How does a small helical protein hold on to a surface that is partly oily and partly charged? The target here is a response regulator receiver domain-containing protein from Neptunomonas. Its site combines nonpolar side chains, which tend to favor burial, with basic ones, which need water or a polar partner. A binder has to accommodate both.

Target sequence: MNNTLLIVDDSRVSRMILSKVFSSLASDWTVIEAENGEGAIQQAEKHQPSLIIMDLNMPLLNGLDAALILKPKMPNTTFVILTADIQESSKAKVNSLGIHFIEKPITESVVQQALEFWSTEHV

Starting binder, an 81-residue minibinder: QRLTRRERRRRLRQRFRQFKRRVRPQFRGSGLSEVFDRRESVLERLFEDFLDEDEDVDEEDLEAFRRYYRQVIEVAARRSR

Backbone model:
Amino acid sequence: MNNTLLIVDDSRVSRMILSKVFSSLASDWTVIEAENGEGAIQQAEKHQPSLIIMDLNMPLLNGLDAALILKPKMPNTTFVILTADIQESSKAKVNSLGIHFIEKPITESVVQQALEFWSTEHV
Amino acid sequence: QRLTRRERRRRLRQRFRQFKRRVRPQFRGSGLSEVFDRRESVLERLFEDFLDEDEDVDEEDLEAFRRYYRQVIEVAARRSR
């Protein structure tokens, strides 16, 4: 019943900021976190989040790699990748898979866009 | 190292204020003062919340927050053109 957000970012400042901004806009969501792509897979498989917001640039298994692994397993989950450069996110093959990209930094507008993607896919 | 939690937080606040004073003039004279003032207060609130909620704030965390601050201001400056 309760919606769950999974935040994936190797910076704890980034995770704190995203969590606070998100909760200010959607206070009834449960927020869980992971520090890297491998952790994201473990948390996502365990908790089946409604929305995953994930940093693109992470060592070893980056955010896009993790999303590509998870997307086929979790068809009801909205995937959002945060990138420093939106043009990098426009590579056509990835966009056709229903993975959304939003430009950093993490602001209220970014969180509203992520929630809008989720709301559109949920309605 | 030997600093109390209160002394560490005071030191970090001072360094963040010094950082803000260095960055703010870079955008002065561009007509973006009101945009920066509005965003600065939100960023300051987030920084204070971070300090209040986390006992183990360190130099790496401060640097991450400085980087975040610069990114927010730079994006706002681009979009206000």

On the target, R12, V13, M16, I17 and K20 lie in helical structure, while S11, P105 and I106 lie in loops. The binder meets them with its second and third helices and the loop between. Every structure and binding outcome below comes from computational prediction, not from measurement. Each variant makes one swap in the binder and is compared with the working design, meaning the best so far.

## Variant 1: position 68

We begin with Y to L at position 68, in the third helix. The tyrosine rests against target I17, P105 and I106 and hydrogen bonds to the backbone of I106. Against the target, the variant is predicted to perform far worse than the working design.

No reliable bound arrangement emerges. Leucine is nonpolar but shorter and has no hydroxyl, so it probably gives up both the ring's packing and the hydrogen bond. Tyrosine stays.

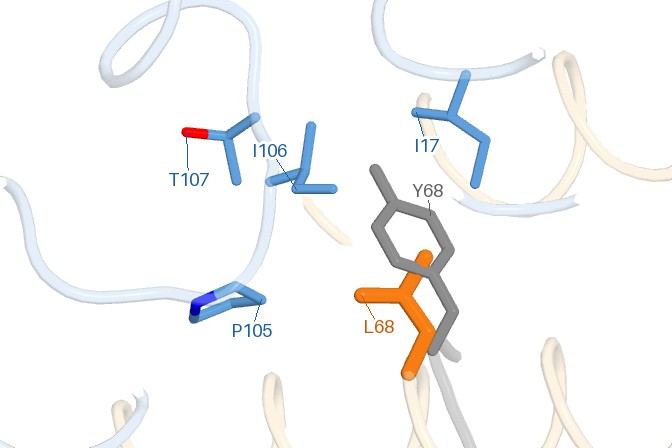
Y to L at position 68 beside target I17, P105 and I106, with the old side chain gray, the new one orange and target residues blue. Each close-up shows one of several predicted models, with close polar atoms joined by dashes; the text goes by what most predictions agree on, which may be fewer bonds.

## Variant 2: position 79

Next is R to K at position 79, late in the third helix, where the arginine makes no lasting contact with the target. The computed binding call is essentially no change.

Lysine makes none either. Exchanging one positive side chain for another outside the interface probably alters little, and the swap is not kept.

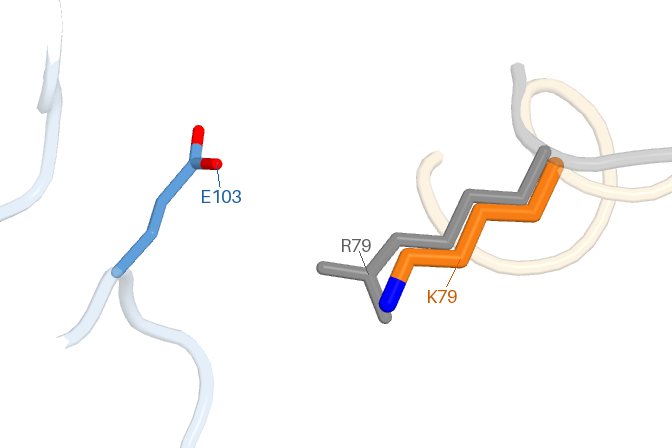
R to K at position 79, shown with target E103.

## Variant 3: position 56

This swap is D to T at position 56, in the connecting loop. The aspartate forms a backbone hydrogen bond with target R12. Compared with the working design, the variant shows about the same predicted affinity.

Threonine preserves the backbone bond and adds further hydrogen bonding to R12. That addition may simply offset the loss of a negative charge near the arginine. We keep aspartate.

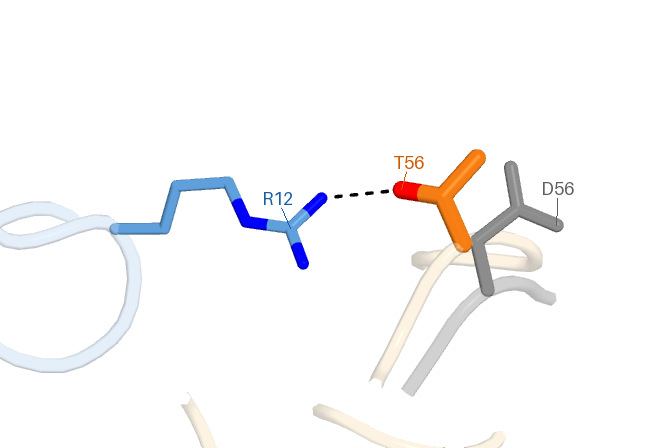
D to T at position 56, shown with target R12.

## Variant 4: position 61

Consider D to G at position 61, where the aspartate in the third helix forms a salt bridge with target R12. In the prediction, this variant performs far worse than the working design.

The complex cannot be modelled with confidence. Glycine removes the side chain and also makes the backbone more flexible, which tends to destabilize a helix. This swap alone cannot separate those effects, and it is dropped.

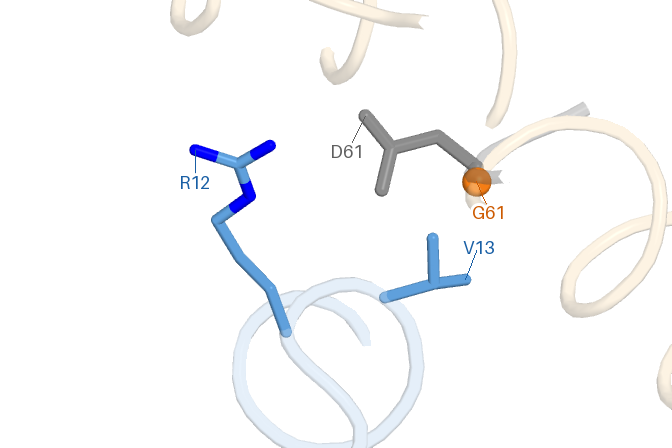
D to G at position 61, shown with target R12 and V13.

## Variant 5: position 61

Now the same salt-bridging aspartate undergoes D to Q at position 61. The predicted binding call is a loss, though a smaller one than with glycine.

Again there is no trustworthy structure to inspect. Glutamine suits a helix, but it is longer and neutral, so it may occupy space beside target R12 without the compensation of a charge pair. Aspartate remains.

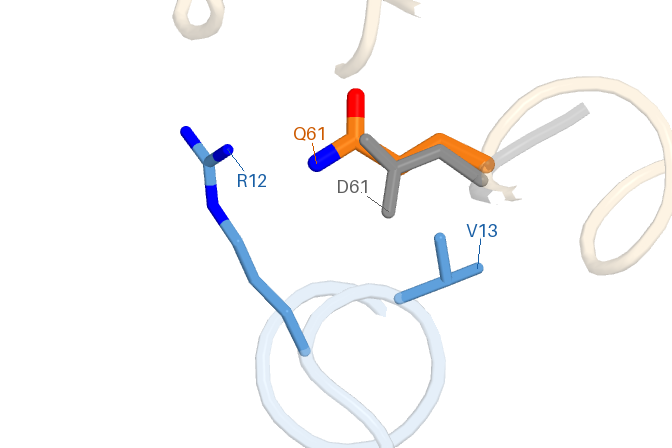
D to Q at position 61, shown with target R12 and V13.

## Variant 6: position 65

The swap is F to A at position 65, in the third helix. The phenylalanine lies against target V13 and I17. Relative to the working design, the variant shows a large loss of predicted affinity.

The prediction settles on no dependable binding geometry. Cutting a ring down to a methyl group probably leaves a gap over those nonpolar residues and may loosen the binder's own core. Phenylalanine stays.

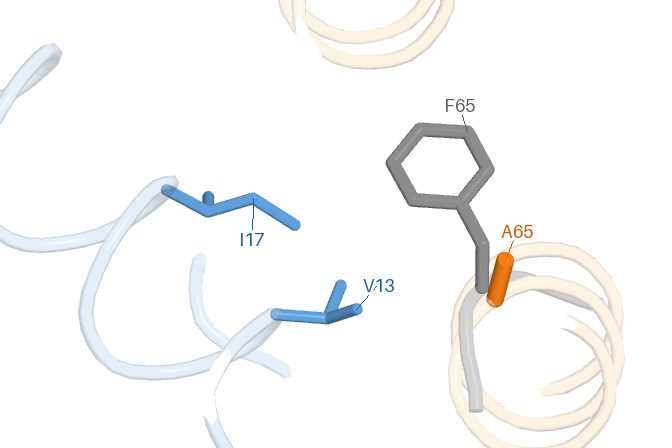
F to A at position 65, shown with target V13 and I17.

## Variant 7: position 50

In the second helix, take F to M at position 50. The phenylalanine contacts target V13 and M16. Against the target, the variant is predicted to perform far better than the working design.

Methionine touches the same residues, so the identity of its partners does not explain the difference. A plausible reason is shape: a slender, flexible chain can settle where a rigid ring fits awkwardly. M50 enters the working design.

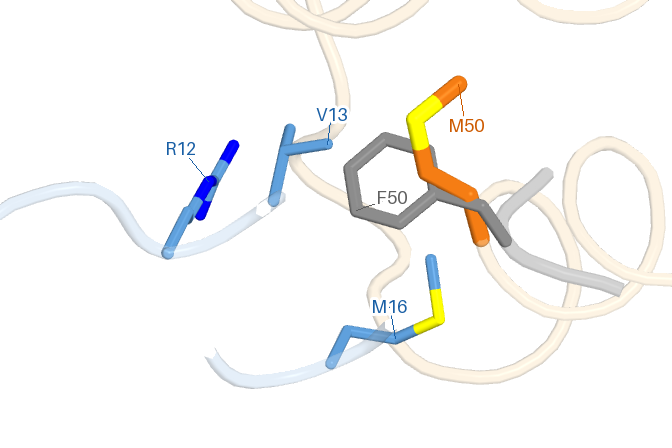
F to M at position 50, shown with target R12, V13 and M16.

## Variant 8: position 25

We turn to P to R at position 25, in the first helix. The proline has no persistent contact with the target. The computed binding call is a gain.

Arginine has none either, so the contacts offer no explanation. Proline lacks the backbone NH used in helical hydrogen bonding, and replacing it may steady the binder's fold. R25 is carried forward alongside M50.

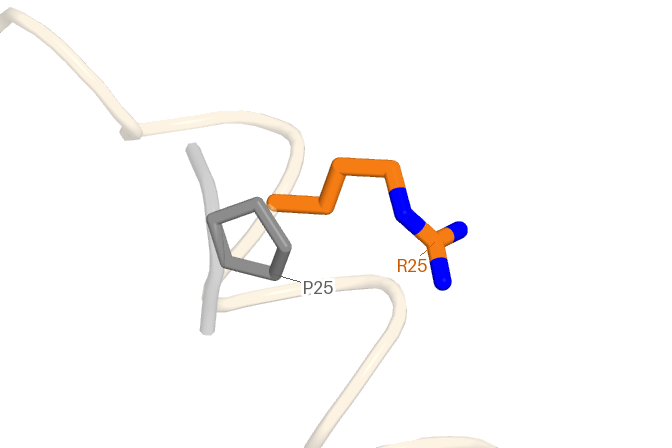
P to R at position 25, with the old binder laid onto the new pose and no target residue near enough to draw.

## Variant 9: position 57

Back in the loop, the swap is V to D at position 57. The valine only grazes target R12. The variant shows no real change in predicted affinity compared with the working design.

The new aspartate does not settle against the target. R12 forms a salt bridge with binder E53, while losing its salt bridge with D54 and its backbone hydrogen bond with D56. The arginine appears to trade partners for no net benefit. Valine stays.

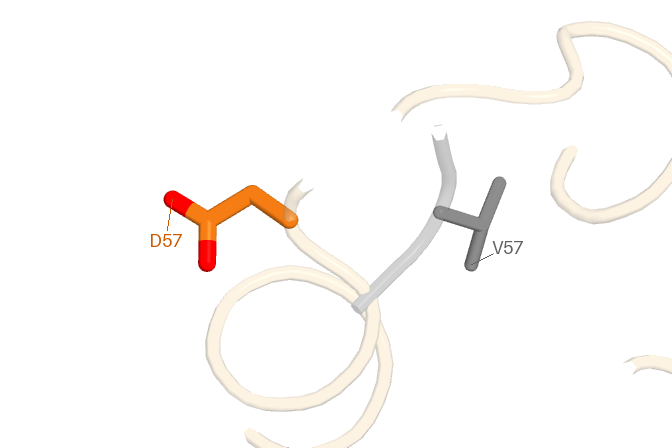
V to D at position 57, with the old binder laid onto the new pose and no target residue near enough to draw.

## Variant 10: position 78

Next comes R to K at position 78, in the third helix, where the arginine forms a salt bridge with target E103. The variant is predicted to perform on par with the working design.

Lysine keeps the charge but holds no stable contact. The bridge therefore seems to contribute little, as is common for charge pairs at the watery edge of an interface. The swap is set aside.

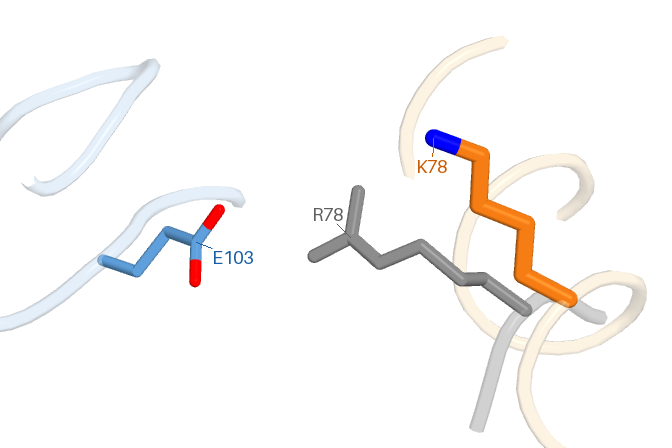
R to K at position 78, shown with target E103.

## Variant 11: position 68

Here we make Y to Q at position 68, replacing the ring that spans target I17, P105 and I106 and the hydroxyl-bearing side chain's hydrogen bond to the I106 backbone. The predicted binding call is a large loss.

No convincing complex is obtained. Glutamine can hydrogen bond, but it has neither tyrosine's reach nor its broad face. Together with leucine, it suggests that a smaller side chain is inadequate here, whether polar or nonpolar. We retain tyrosine.

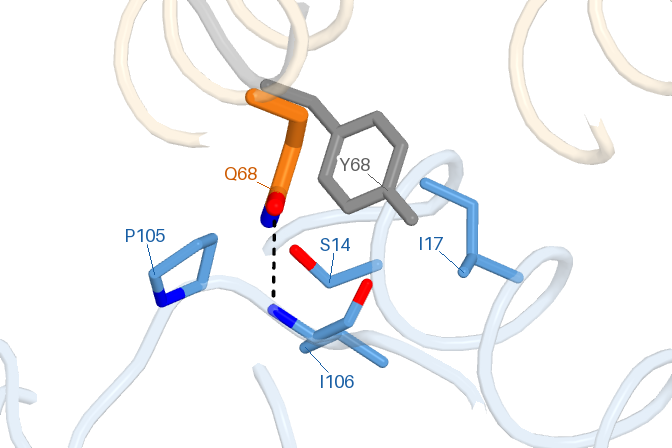
Y to Q at position 68, shown with target S14, I17, P105 and I106.

## Variant 12: position 64

This variant carries A to K at position 64, in the third helix. The alanine sits against target V13. Compared with the working design, predicted affinity is about unchanged.

Lysine also contacts V13. Its hydrocarbon stem can probably supply the packing while its charged tip reaches water, suggesting that this position has room to spare. Alanine stays.

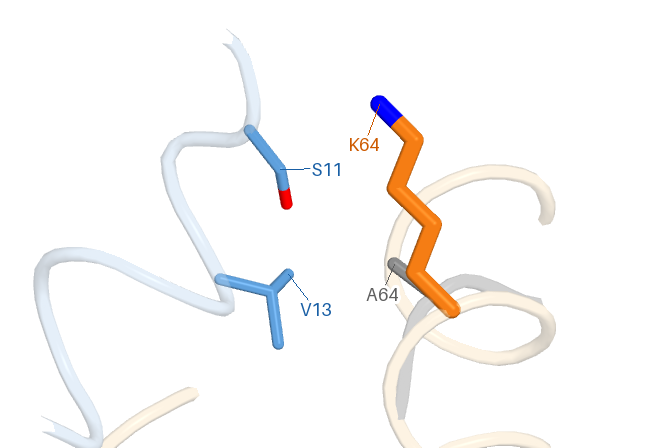
A to K at position 64, shown with target S11 and V13.

## Variant 13: position 50

Now take M to Y at position 50, where the methionine lies against target V13 and M16. The variant is predicted to perform far worse than the working design.

Tyrosine keeps those partners and hydrogen bonds to target R12. Nearby, binder L46 gains contact with target K20, and binder F65 shifts from target I17 to M16. Both aromatic residues tried here trail methionine, so a rigid ring probably distorts the packing, and an added hydrogen bond need not repay that cost. M50 remains.

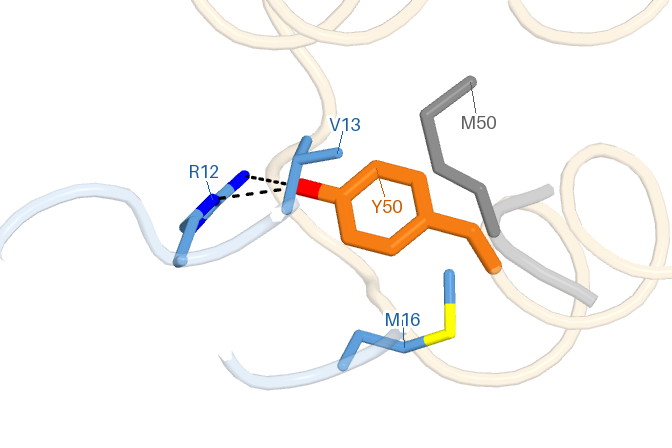
M to Y at position 50, shown with target R12, V13 and M16.

## Variant 14: position 61

The swap is D to A at position 61. In the current working design, this aspartate forms a salt bridge with target R12 and also rests on V13. The computed binding call is no appreciable change.

Alanine merely brushes V13, and both the salt bridge and binder D56's backbone bond to R12 disappear. The charge is thus dispensable in this model. Being compact and helix-friendly, alanine may avoid glycine's flexibility and glutamine's bulk. Those swaps preceded M50 and R25, however, so the background could also matter. Aspartate stays.

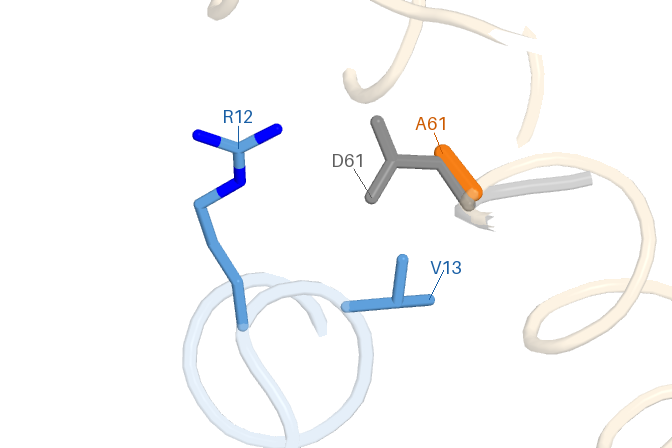
D to A at position 61, shown with target R12 and V13.

## Variant 15: position 68

We revisit Y to L at position 68, now with M50 and R25 present. The tyrosine still covers target I17, P105 and I106 and bonds to the I106 backbone. Relative to the working design, the variant shows a steep drop in predicted affinity.

Once more, the bound arrangement is uncertain. The improvements elsewhere apparently cannot replace what tyrosine provides, and the swap is dropped.

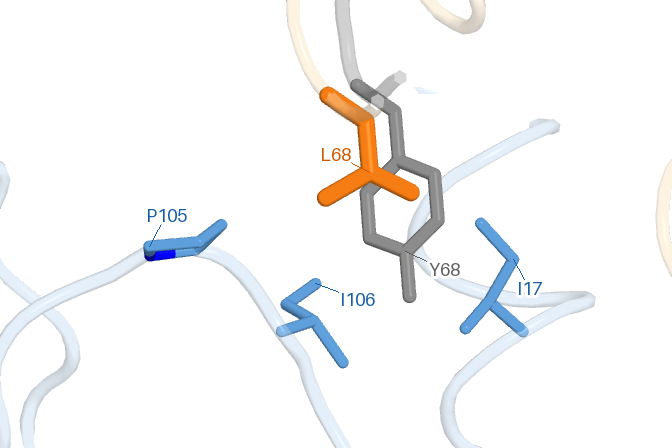
Y to L at position 68, shown with target I17, P105 and I106.

## Variant 16: position 57

Consider V to M at position 57, the loop valine that lightly touches target R12. Against the target, this variant is predicted to perform worse than the working design.

Methionine makes similarly slight contact, so the interface does not account for the loss. Since aspartate is tolerated, one possibility is that the loop accommodates short side chains more easily than a long, oily one. We keep valine.

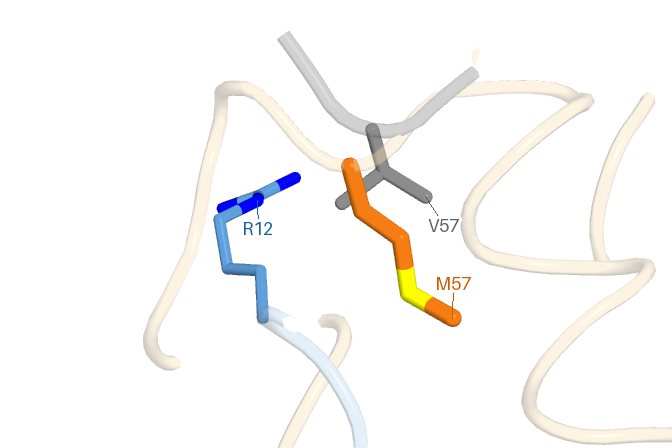
V to M at position 57, shown with target R12.

## Variant 17: position 54

Also in the loop is D to F at position 54. The aspartate lies against target R12 and forms a salt bridge with it. The predicted binding call is a gain.

Phenylalanine gives up the bridge but contacts R12, V13 and M16. In addition, binder L46 now meets target K20, and binder D49 meets target M16. The ring likely extends the nonpolar cover over the target helix, and aromatic faces also pack well against arginine. F54 joins the working design.

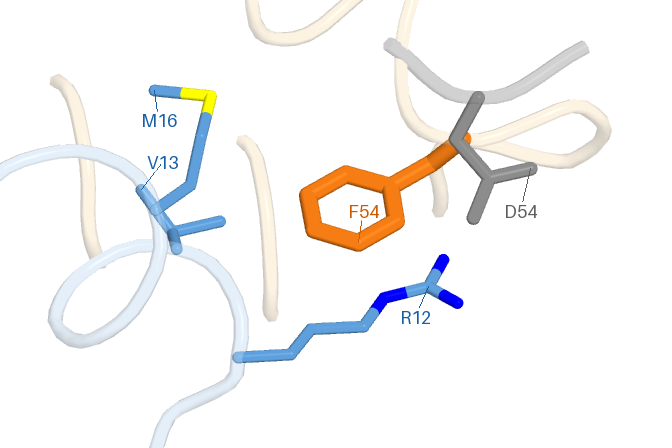
D to F at position 54, shown with target R12, V13 and M16.

## Variant 18: position 71

Next is Q to V at position 71, in the third helix, where glutamine rests on target P105. Compared with the working design, the variant shows much the same predicted affinity.

Valine maintains that contact, while the L46 contact with target K20 and the D49 contact with target M16 lapse. Modest packing on the proline seems available to either side chain. Glutamine stays.

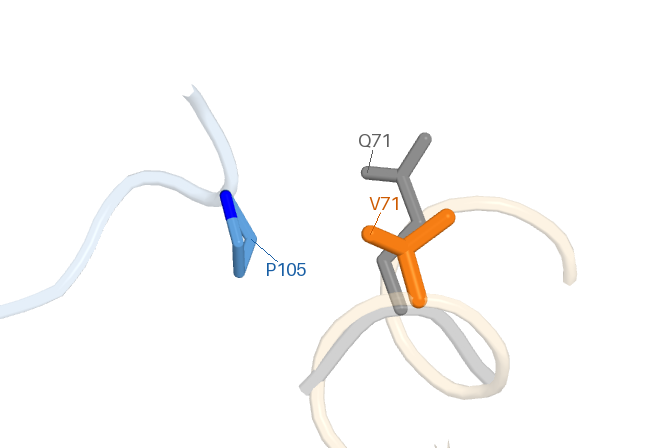
Q to V at position 71, shown with target P105.

## Variant 19: position 46

In the second helix, we make L to V at position 46. The leucine touches target I17 and K20. The variant is predicted to perform on par with the working design.

The shorter valine reaches only I17, and binder F65 loses contact with target V13 and I17. The contacts do not explain why this costs so little, though the helices may have some freedom to adjust. Leucine is retained.

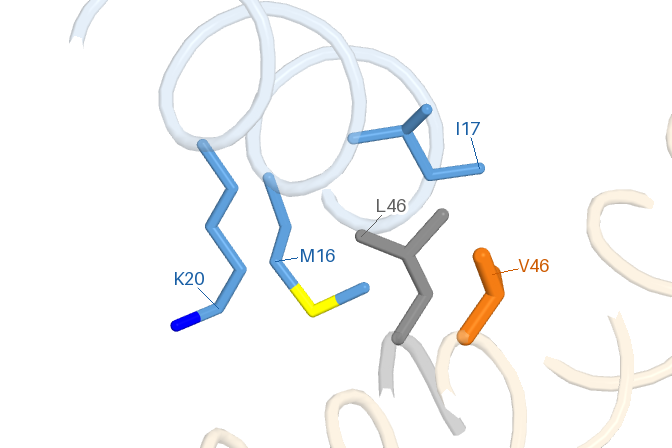
L to V at position 46, shown with target M16, I17 and K20.

## The resulting design

The best design overall is variant 17, which combines P to R at position 25, F to M at position 50 and D to F at position 54. It is predicted to bind far better than the starting binder, and its interface is modelled with confidence.

Final sequence: QRLTRRERRRRLRQRFRQFKRRVRRQFRGSGLSEVFDRRESVLERLFEDMLDEFEDVDEEDLEAFRRYYRQVIEVAARRSR

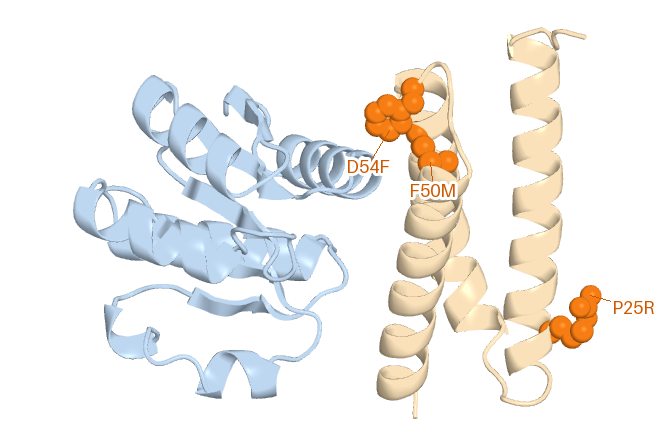
The whole final complex, with the target pale blue, the binder pale orange and the side chains that differ from the start as orange spheres.

## What this target wants

The predictions favor well-fitted nonpolar cover over target V13, M16 and I17, continuing to P105 and I106. On the binder, that means tyrosine at 68, with its broad ring and hydrogen bond to the target backbone, and a bulky nonpolar residue such as phenylalanine at 65. Position 50 favors flexible methionine, whereas loop position 54 benefits from an aromatic ring across target R12, V13 and M16. Away from the interface, arginine is preferred to proline at 25.

Individual salt bridges appear less important: those made by binder positions 54, 61 and 78 can each be lost without a predicted penalty, given a suitable replacement. Position 61 accepts aspartate or alanine, and positions 46, 56, 64, 71 and 79 tolerate the alternatives tried.

The changes the predictions argue against are leucine or glutamine at 68, alanine at 65, an aromatic ring at 50, glycine or glutamine at 61, and methionine at 57. For this site, they favor getting the shape of the packing to fit over adding polar contacts.